# Mutating a nanobody against Cas2

An arginine on a helix of the target, the CRISPR-associated endoribonuclease Cas2 from Chloroflexota, meets the starting nanobody through aromatic packing, a salt bridge and a backbone hydrogen bond. Around it lie more arginines and an exposed methionine.

Target sequence: MMTIVIYDISDDKVRTTVAAACLDYGLDRIQFSAFSGNLSRNYQEALMMKIRRRVGRKPASVQLFTICAEDWARRIEVLVAEKAGSGGPGKHGEHAEEADRDDEEI

Starting nanobody: EVQLVESGGGVVQPGGSLRLSCAASGFTFSEYFMSWVRQAPGKGPEWVSWITDIEDFKFYADSVKGRFTISRDNSKNTLYLQMNSLRPEDTALYYCARDSGDPDYFGFDYSSQGTLVTVSS

In silico complex, binder last:
Amino acid sequence: MMTIVIYDISDDKVRTTVAAACLDYGLDRIQFSAFSGNLSRNYQEALMMKIRRRVGRKPASVQLFTICAEDWARRIEVLVAEKAGSGGPGKHGEHAEEADRDDEEI
Amino acid sequence: EVQLVESGGGVVQPGGSLRLSCAASGFTFSEYFMSWVRQAPGKGPEWVSWITDIEDFKFYADSVKGRFTISRDNSKNTLYLQMNSLRPEDTALYYCARDSGDPDYFGFDYSSQGTLVTVSS
């Protein structure tokens, strides 16, 4: 079943470990704080259990959605590639640095 | 020093109910995630249910969803499993287990000895 995980996590360390959990489960990053991929229901639950453990008591919002194959195939995308050098890679807040390491332009 | 002692097992008819308790000592119970695990005769261990430290998340194996409820009382250092609509296939040794806390790996570092639940006519 196609799975989307989205989150809003302010603590940089927690956000990084949550992103790592999504990658470890074979999900692909689709947005700054969003991942998608095929997971069984058991793996969806196992992933959310791991995420809950990594969040601990830090403020976090994490949601998992399941999408049937028909709806996934009908998704509409707009992609405009980021120009080389347009934003210059500077040091940003912690969340930006961590997410940018895996958040390559499509 | 970590001790987990379960109780509440017994013999019950199909469709019946039991409530298991697991008393914890030797650690700060309220800081740990906990699980129930069962092992039927001649089978390997089967994870049954899992609960977070503050009870904000509960997860269940598919075989028990809708019939079993995990809960905890942190003021009494006690974990519970309410088992309803019991079936013969629920016959097993049930034990509670403390989550190891490893962020990368789901595992237990301590478990109780177990209490036998038998579901038969």

That arginine is target Arg53, and its neighbours include Met49, Arg52, Arg54 and, in a loop, Arg57. Numbering runs sequentially along each chain, without an antibody scheme, and all mutations are in the binder. Every structure and outcome here is computed rather than measured.

1. The first design combines F33V and D56G. In the starting nanobody, Phe33 rests against target Arg53 and Asp56 forms a salt bridge with target Arg52. Predicted affinity falls sharply, and no reliable pose emerges. Losing either the ring or the charge could be responsible, since an arginine can both stack on aromatics and pair with acids.

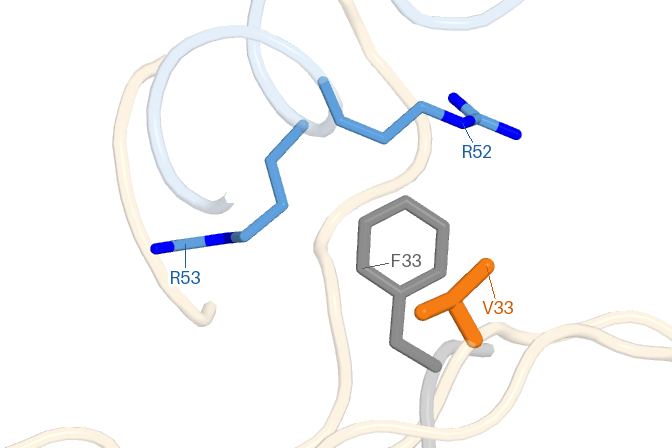
F33V beside target Arg52 and Arg53, with the old side chain gray, the new one orange and target residues blue. In every panel, a dashed line is a polar contact in that particular model; the description keeps to bonds found in a majority of the models.

2. D102Q and P103R alter neighbours that make backbone hydrogen bonds to target Arg53 and Arg54, respectively. The modelled interaction gets much weaker, and the binder cannot be placed with confidence. An added arginine may be repelled by this basic surface, and removing proline may loosen the loop.

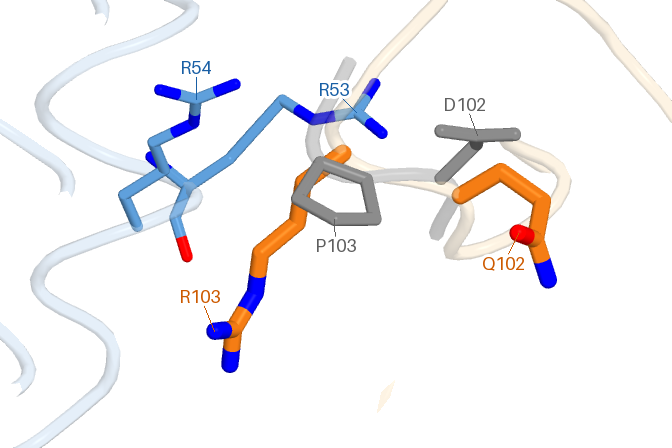
P103R and D102Q, laid onto the earlier pose, near target Arg53 and Arg54.

3. Next come D102H and D104Y. Asp102 has a backbone hydrogen bond to target Arg53, while Asp104 has one to target Lys50 and a salt bridge to target Arg54. The predicted effect is negative, with an uncertain pose. Giving up both acids beside so much positive charge is a plausible cause.

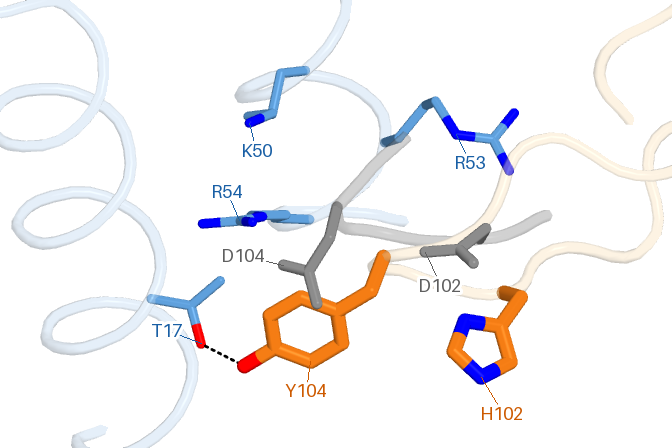
D104Y and D102H with target Thr17, Lys50, Arg53 and Arg54.

4. S100T changes a serine with no stable target contact, and Y105D replaces a tyrosine that grazes target Arg53. Predicted affinity rises, and this design becomes the running best, carrying both mutations forward. Thr100 and Asp105 touch the target as little as their predecessors, so contacts do not explain the gain. Longer-range attraction from the added acid may contribute.

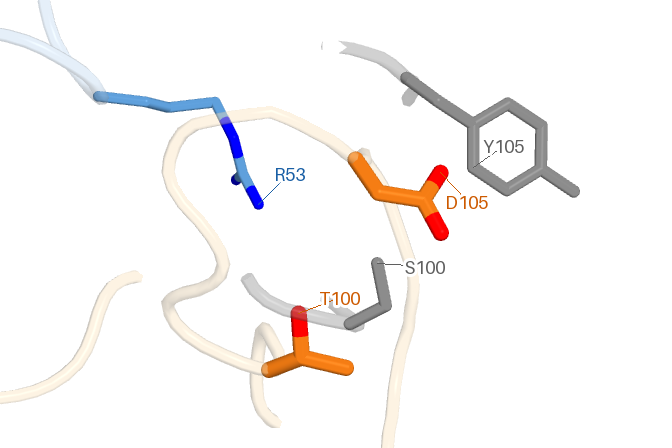
Y105D and S100T shown with target Arg53.

5. E31R reverses a charge at the fringe of target Arg57, and F33T removes a ring that now lies against target Arg52 and Arg53. The predicted effect is strongly negative. No dependable pose is found, but repulsion from target Arg57 and lost aromatic packing are both reasonable suspects.

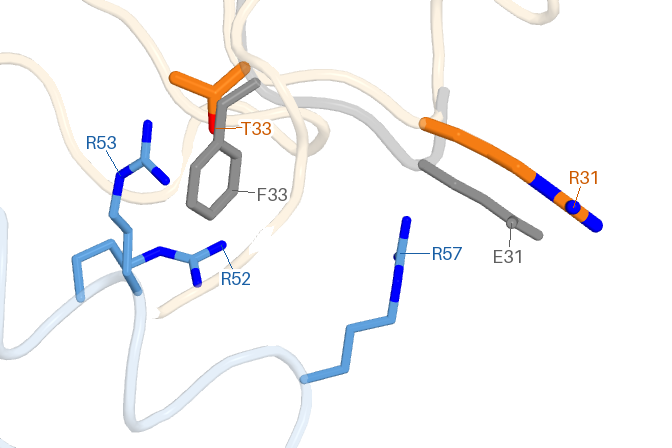
F33T and E31R with target Arg52, Arg53 and Arg57.

6. This design pairs P103D with F106L. In the running best, Pro103 leans on target Arg54, and Phe106 covers target Met49 and Arg53. The modelled interaction gets weaker. Asp103 makes a backbone hydrogen bond to target Arg53, while Leu106 reaches only the methionine. The lost packing on the arginines may outweigh the new bond and charge.

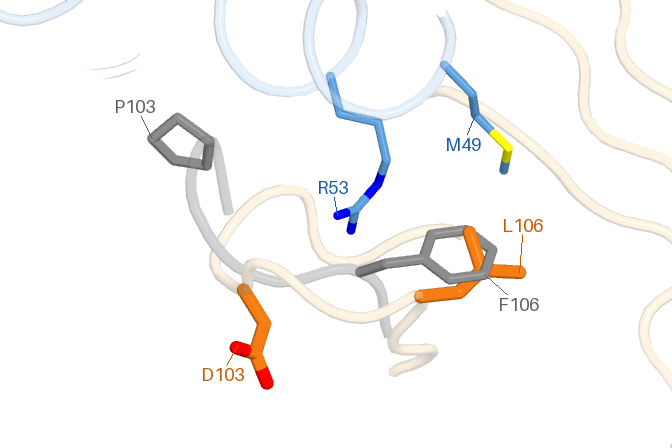
P103D and F106L near target Met49 and Arg53, with the old binder laid onto the new pose.

7. E31Y replaces the glutamate that brushes target Arg57, and D99Q neutralises the aspartate paired with target Arg53. Predicted affinity falls steeply, leaving no trustworthy pose. Glutamine can form hydrogen bonds but cannot supply a salt bridge, which may explain the loss, although the tyrosine could also contribute.

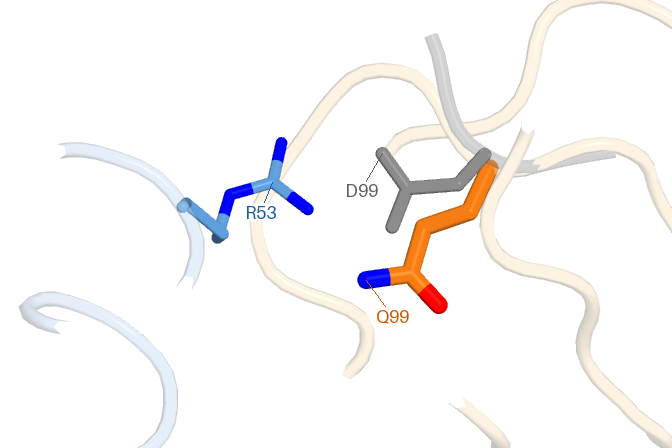
D99Q, laid onto the earlier pose, beside target Arg53.

8. D53E lengthens the binder aspartate that bridges target Arg52 and Arg57, while I54L reshapes a residue in faint contact with target Arg52. The modelled interaction gets far weaker, and the binder's placement is unresolved. Both mutations preserve chemical class, which suggests that side-chain length or branching matters in this loop.

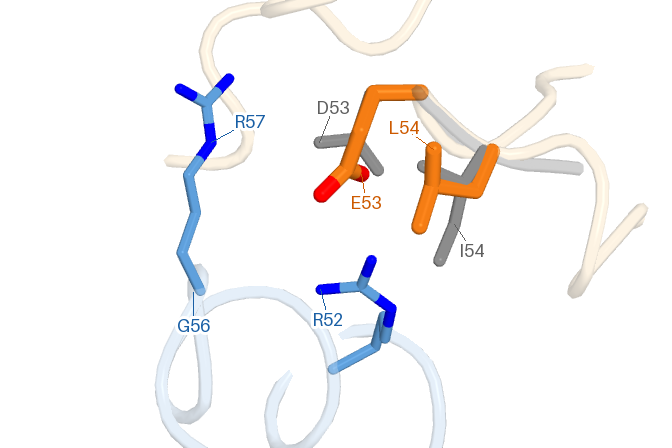
D53E and I54L, laid onto the earlier pose, with target Arg52, Gly56 and Arg57.

9. T100G strips the side chain from a residue with no lasting target contact, and D105Y restores tyrosine where aspartate skims target Arg53. Predicted affinity falls. Gly100 stays out of steady contact and Tyr105 gains a backbone hydrogen bond to target Arg53, so the contacts offer no explanation. Lost negative charge or a more flexible loop might.

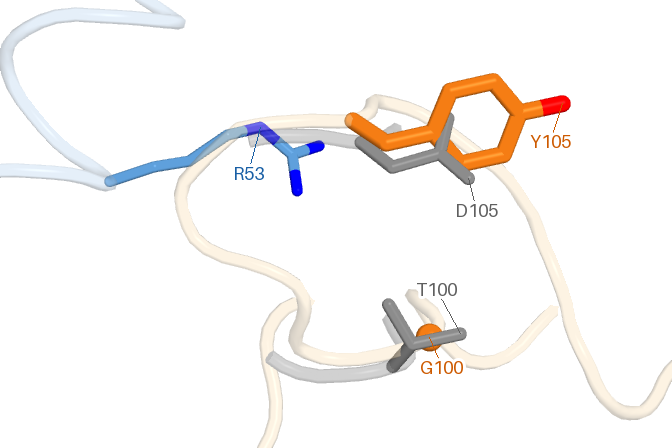
D105Y and T100G shown with target Arg53.

10. D53G and I54K revisit binder Asp53, paired with target Arg52 and Arg57, and binder Ile54, at the edge of target Arg52. The predicted effect is negative by a wide margin, with no convincing pose. Removing an acid and adding a base probably makes this loop a poor match for the arginines opposite.

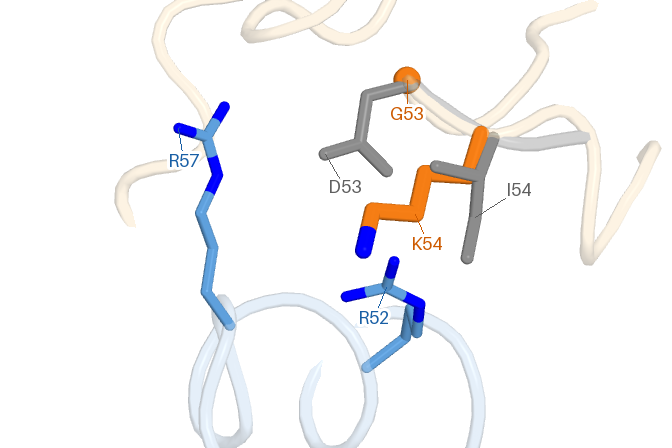
D53G and I54K, laid onto the earlier pose, near target Arg52 and Arg57.

11. D53F puts a ring in place of the acid that pairs with target Arg52 and Arg57, and D104E extends the one paired with target Arg54. The modelled interaction gets weaker. Phe53 lies against target Gly56 and Arg57, Glu104 keeps its salt bridge, and binder Trp47 picks up target Met49. The added packing apparently fails to repay the lost charge pairing.

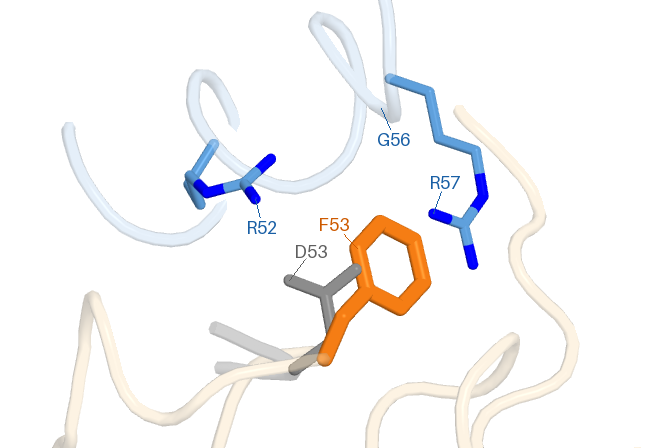
D53F with target Arg52, Gly56 and Arg57.

12. F59R replaces a ring resting on target Glu45 and Met49, and D99W replaces the salt-bridge partner of target Arg53. Predicted affinity falls, and the pose shifts. Arg59 pairs with target Glu45 but approaches the like charge of target Arg41, while Trp99 contacts target Met49, Lys50 and Arg53. Other contacts form at target Asn42 and Glu45, yet binder Asp53 loses its salt bridges and binder Phe57 leaves target Arg52, probably a poor trade.

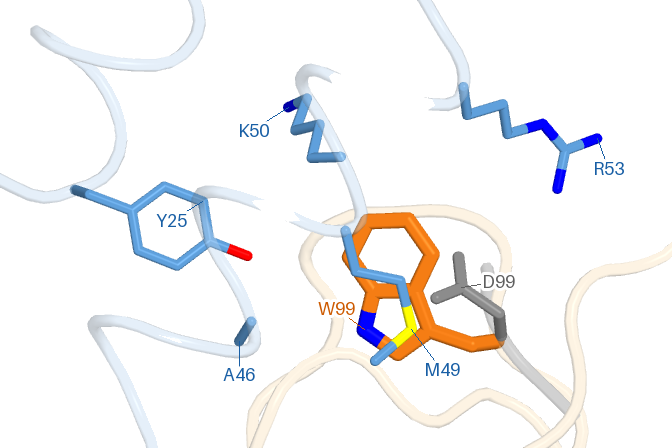
D99W near target Met49, Lys50 and Arg53, with the old binder laid onto the new pose.

13. G101Y adds a ring at a position without steady target contact, and F106A removes the ring spanning target Met49 and Arg53. The predicted effect is negative. Tyr101 finds no stable partner and Ala106 only grazes target Arg53, although binder Trp47 gains contact with target Met49. Together with design 6, this suggests that position 106 benefits from a large aromatic surface.

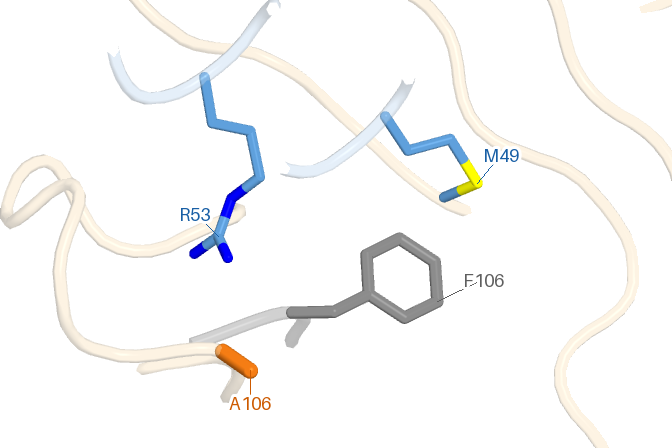
F106A beside target Met49 and Arg53.

14. F33Y adds a hydroxyl to the ring against target Arg52 and Arg53, and D102Y replaces an acid now in light contact with target Arg53. A large fall in predicted affinity follows, without a reliable pose. The hydroxyl may fit badly, or the loop may need Asp102, which is also replaced in designs 2 and 3.

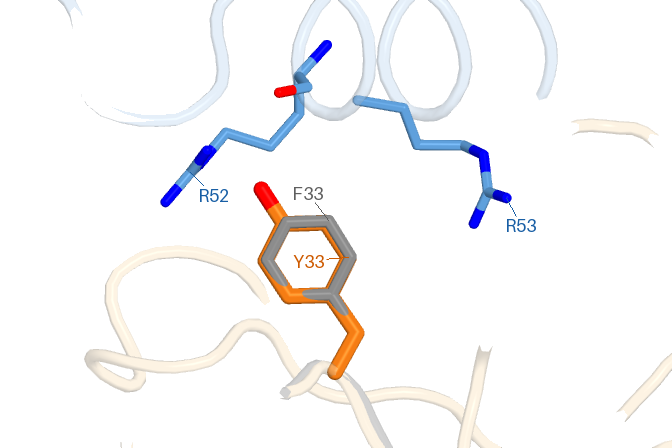
F33Y, laid onto the earlier pose, with target Arg52 and Arg53.

15. D56M changes an aspartate that both lies against and pairs with target Arg52, while P103W changes the proline next to target Arg54. The modelled interaction gets much weaker, and no clear binding geometry emerges. Methionine cannot replace the charge, and tryptophan may disturb a loop shape set by proline.

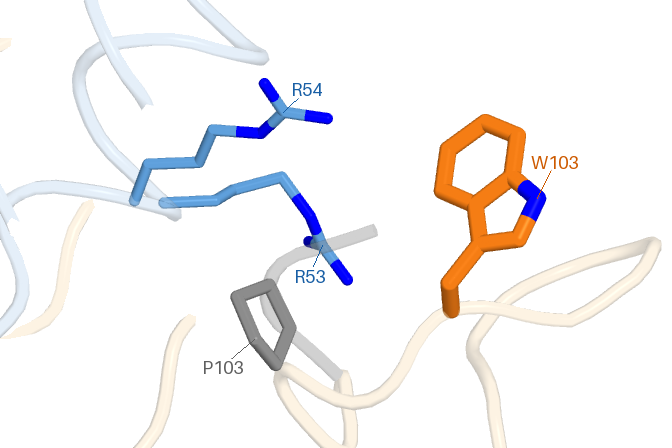
P103W, laid onto the earlier pose, near target Arg53 and Arg54.

16. F33W enlarges the ring on target Arg52 and Arg53, and G101E puts an acid where glycine has no stable partner. The modelled interaction gets stronger, and both mutations join the running best. Trp33 contacts target Arg53 and Gly56, and Glu101 forms a salt bridge with target Arg57. Binder Phe57, Phe59 and Lys65 gain contacts with target Met49, Ala46 and Asn42, respectively, while binder Asp53 loses its bridge to target Arg52. The broader ring, the new charge pair or both could explain the gain.

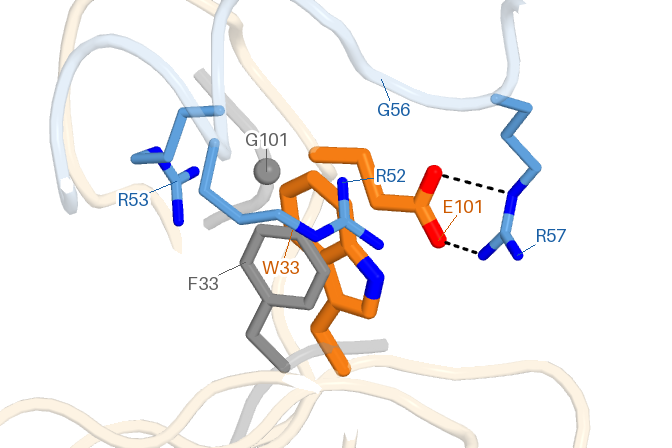
F33W and G101E with target Arg52, Arg53, Gly56 and Arg57.

17. W33F returns the ring on target Arg53 and Gly56 to phenylalanine, and T52S trims a threonine touching target Arg52. Predicted affinity falls. Phe33 again meets target Arg52 and Arg53, and Ser52 keeps the threonine's contact. Binder Glu101 loses its salt bridge to target Arg57, although binder Glu31 takes up that arginine and binder Asp53 regains target Arg52. Tryptophan may help hold the arrangement that Glu101 needs, but T52S prevents a clean attribution.

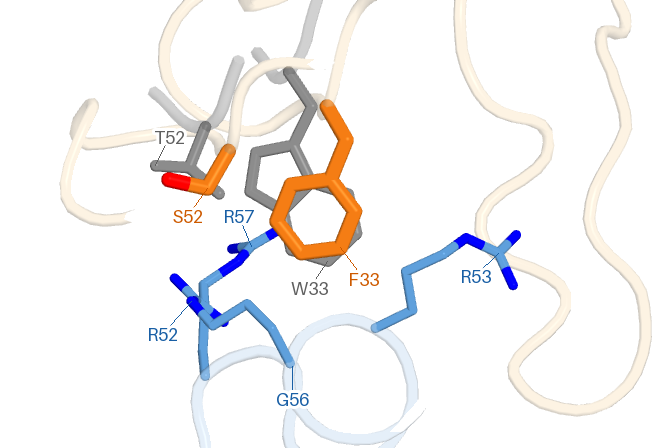
W33F and T52S with target Arg52, Arg53, Gly56 and Arg57.

18. W50Y shrinks a ring lying across target Met49, Arg52 and Arg53, and F106T removes the one against target Met49 and Arg53. The predicted effect is heavily negative, and the complex has no dependable pose. Reducing both side chains probably hollows out the packed centre of the interface.

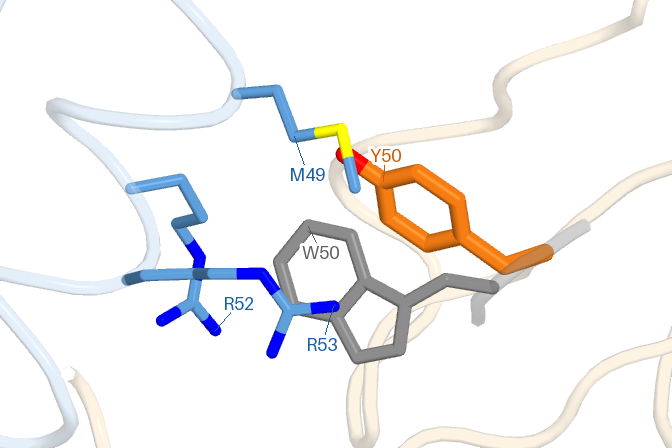
W50Y beside target Met49, Arg52 and Arg53.

19. D104Y replaces the acid paired with target Arg54, and G107T adds a side chain to a glycine that brushes target Arg53. Predicted affinity rises, and both mutations are kept. Tyr104 lies against target Arg54, while Thr107 has no steady target contact. A ring may serve that arginine well, or threonine may stiffen the loop. D104Y also appears in design 3, so the differing outcomes probably reflect its companion mutation or the changes accumulated since.

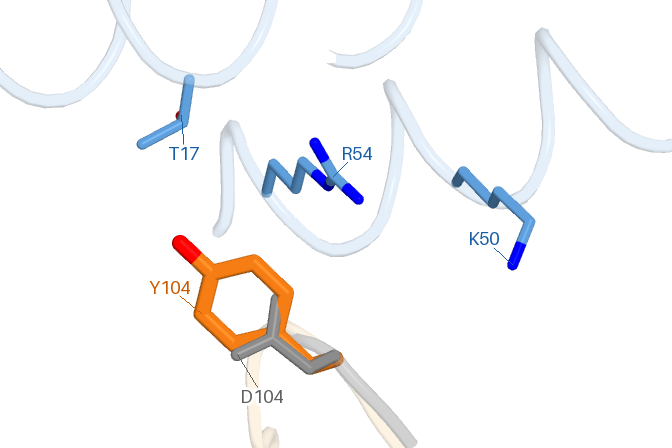
D104Y with target Thr17, Lys50 and Arg54.

Design 19 is the best overall. It carries F33W, S100T, G101E, D104Y, Y105D and G107T, its interface is confidently modelled, and its predicted affinity is far above that of the starting nanobody.

Final nanobody: EVQLVESGGGVVQPGGSLRLSCAASGFTFSEYWMSWVRQAPGKGPEWVSWITDIEDFKFYADSVKGRFTISRDNSKNTLYLQMNSLRPEDTALYYCARDTEDPYDFTFDYSSQGTLVTVSS

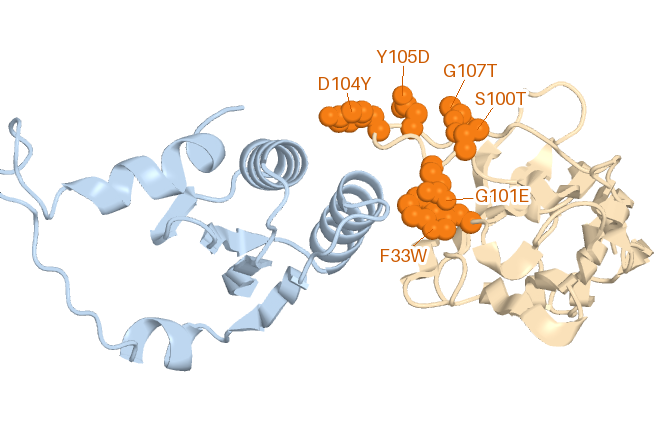
The final complex, with the target pale blue, the binder pale orange and side chains that differ from the start as orange spheres.

The predictions favor an aromatic centre surrounded by acids. Binder Trp50, Phe57, Phe59 and Phe106 gather around target Met49, with Trp50 also spanning target Arg52 and Arg53. Tryptophan is preferred at binder position 33, against target Arg53 and Gly56, and tyrosine at 104 suits target Arg54 in a loop that also carries Thr107.

The favored charge pairs join binder Asp56 to target Arg52, binder Asp99 to target Arg53, binder Asp53 and Glu101 to target Arg57, and binder Lys65 to target Glu45. Binder Asp102 and Asp105 add negative charge and backbone hydrogen bonds at target Arg53.

The predictions disfavor designs that add positive charge, shrink the central rings, or replace binder Asp53, Asp56, Asp99, Asp102 or Pro103. Because the mutations come in pairs, each single-position preference is an inference. Together they point to broad rings against the target's methionine and arginines, with well-placed acids at the arginines' charged tips.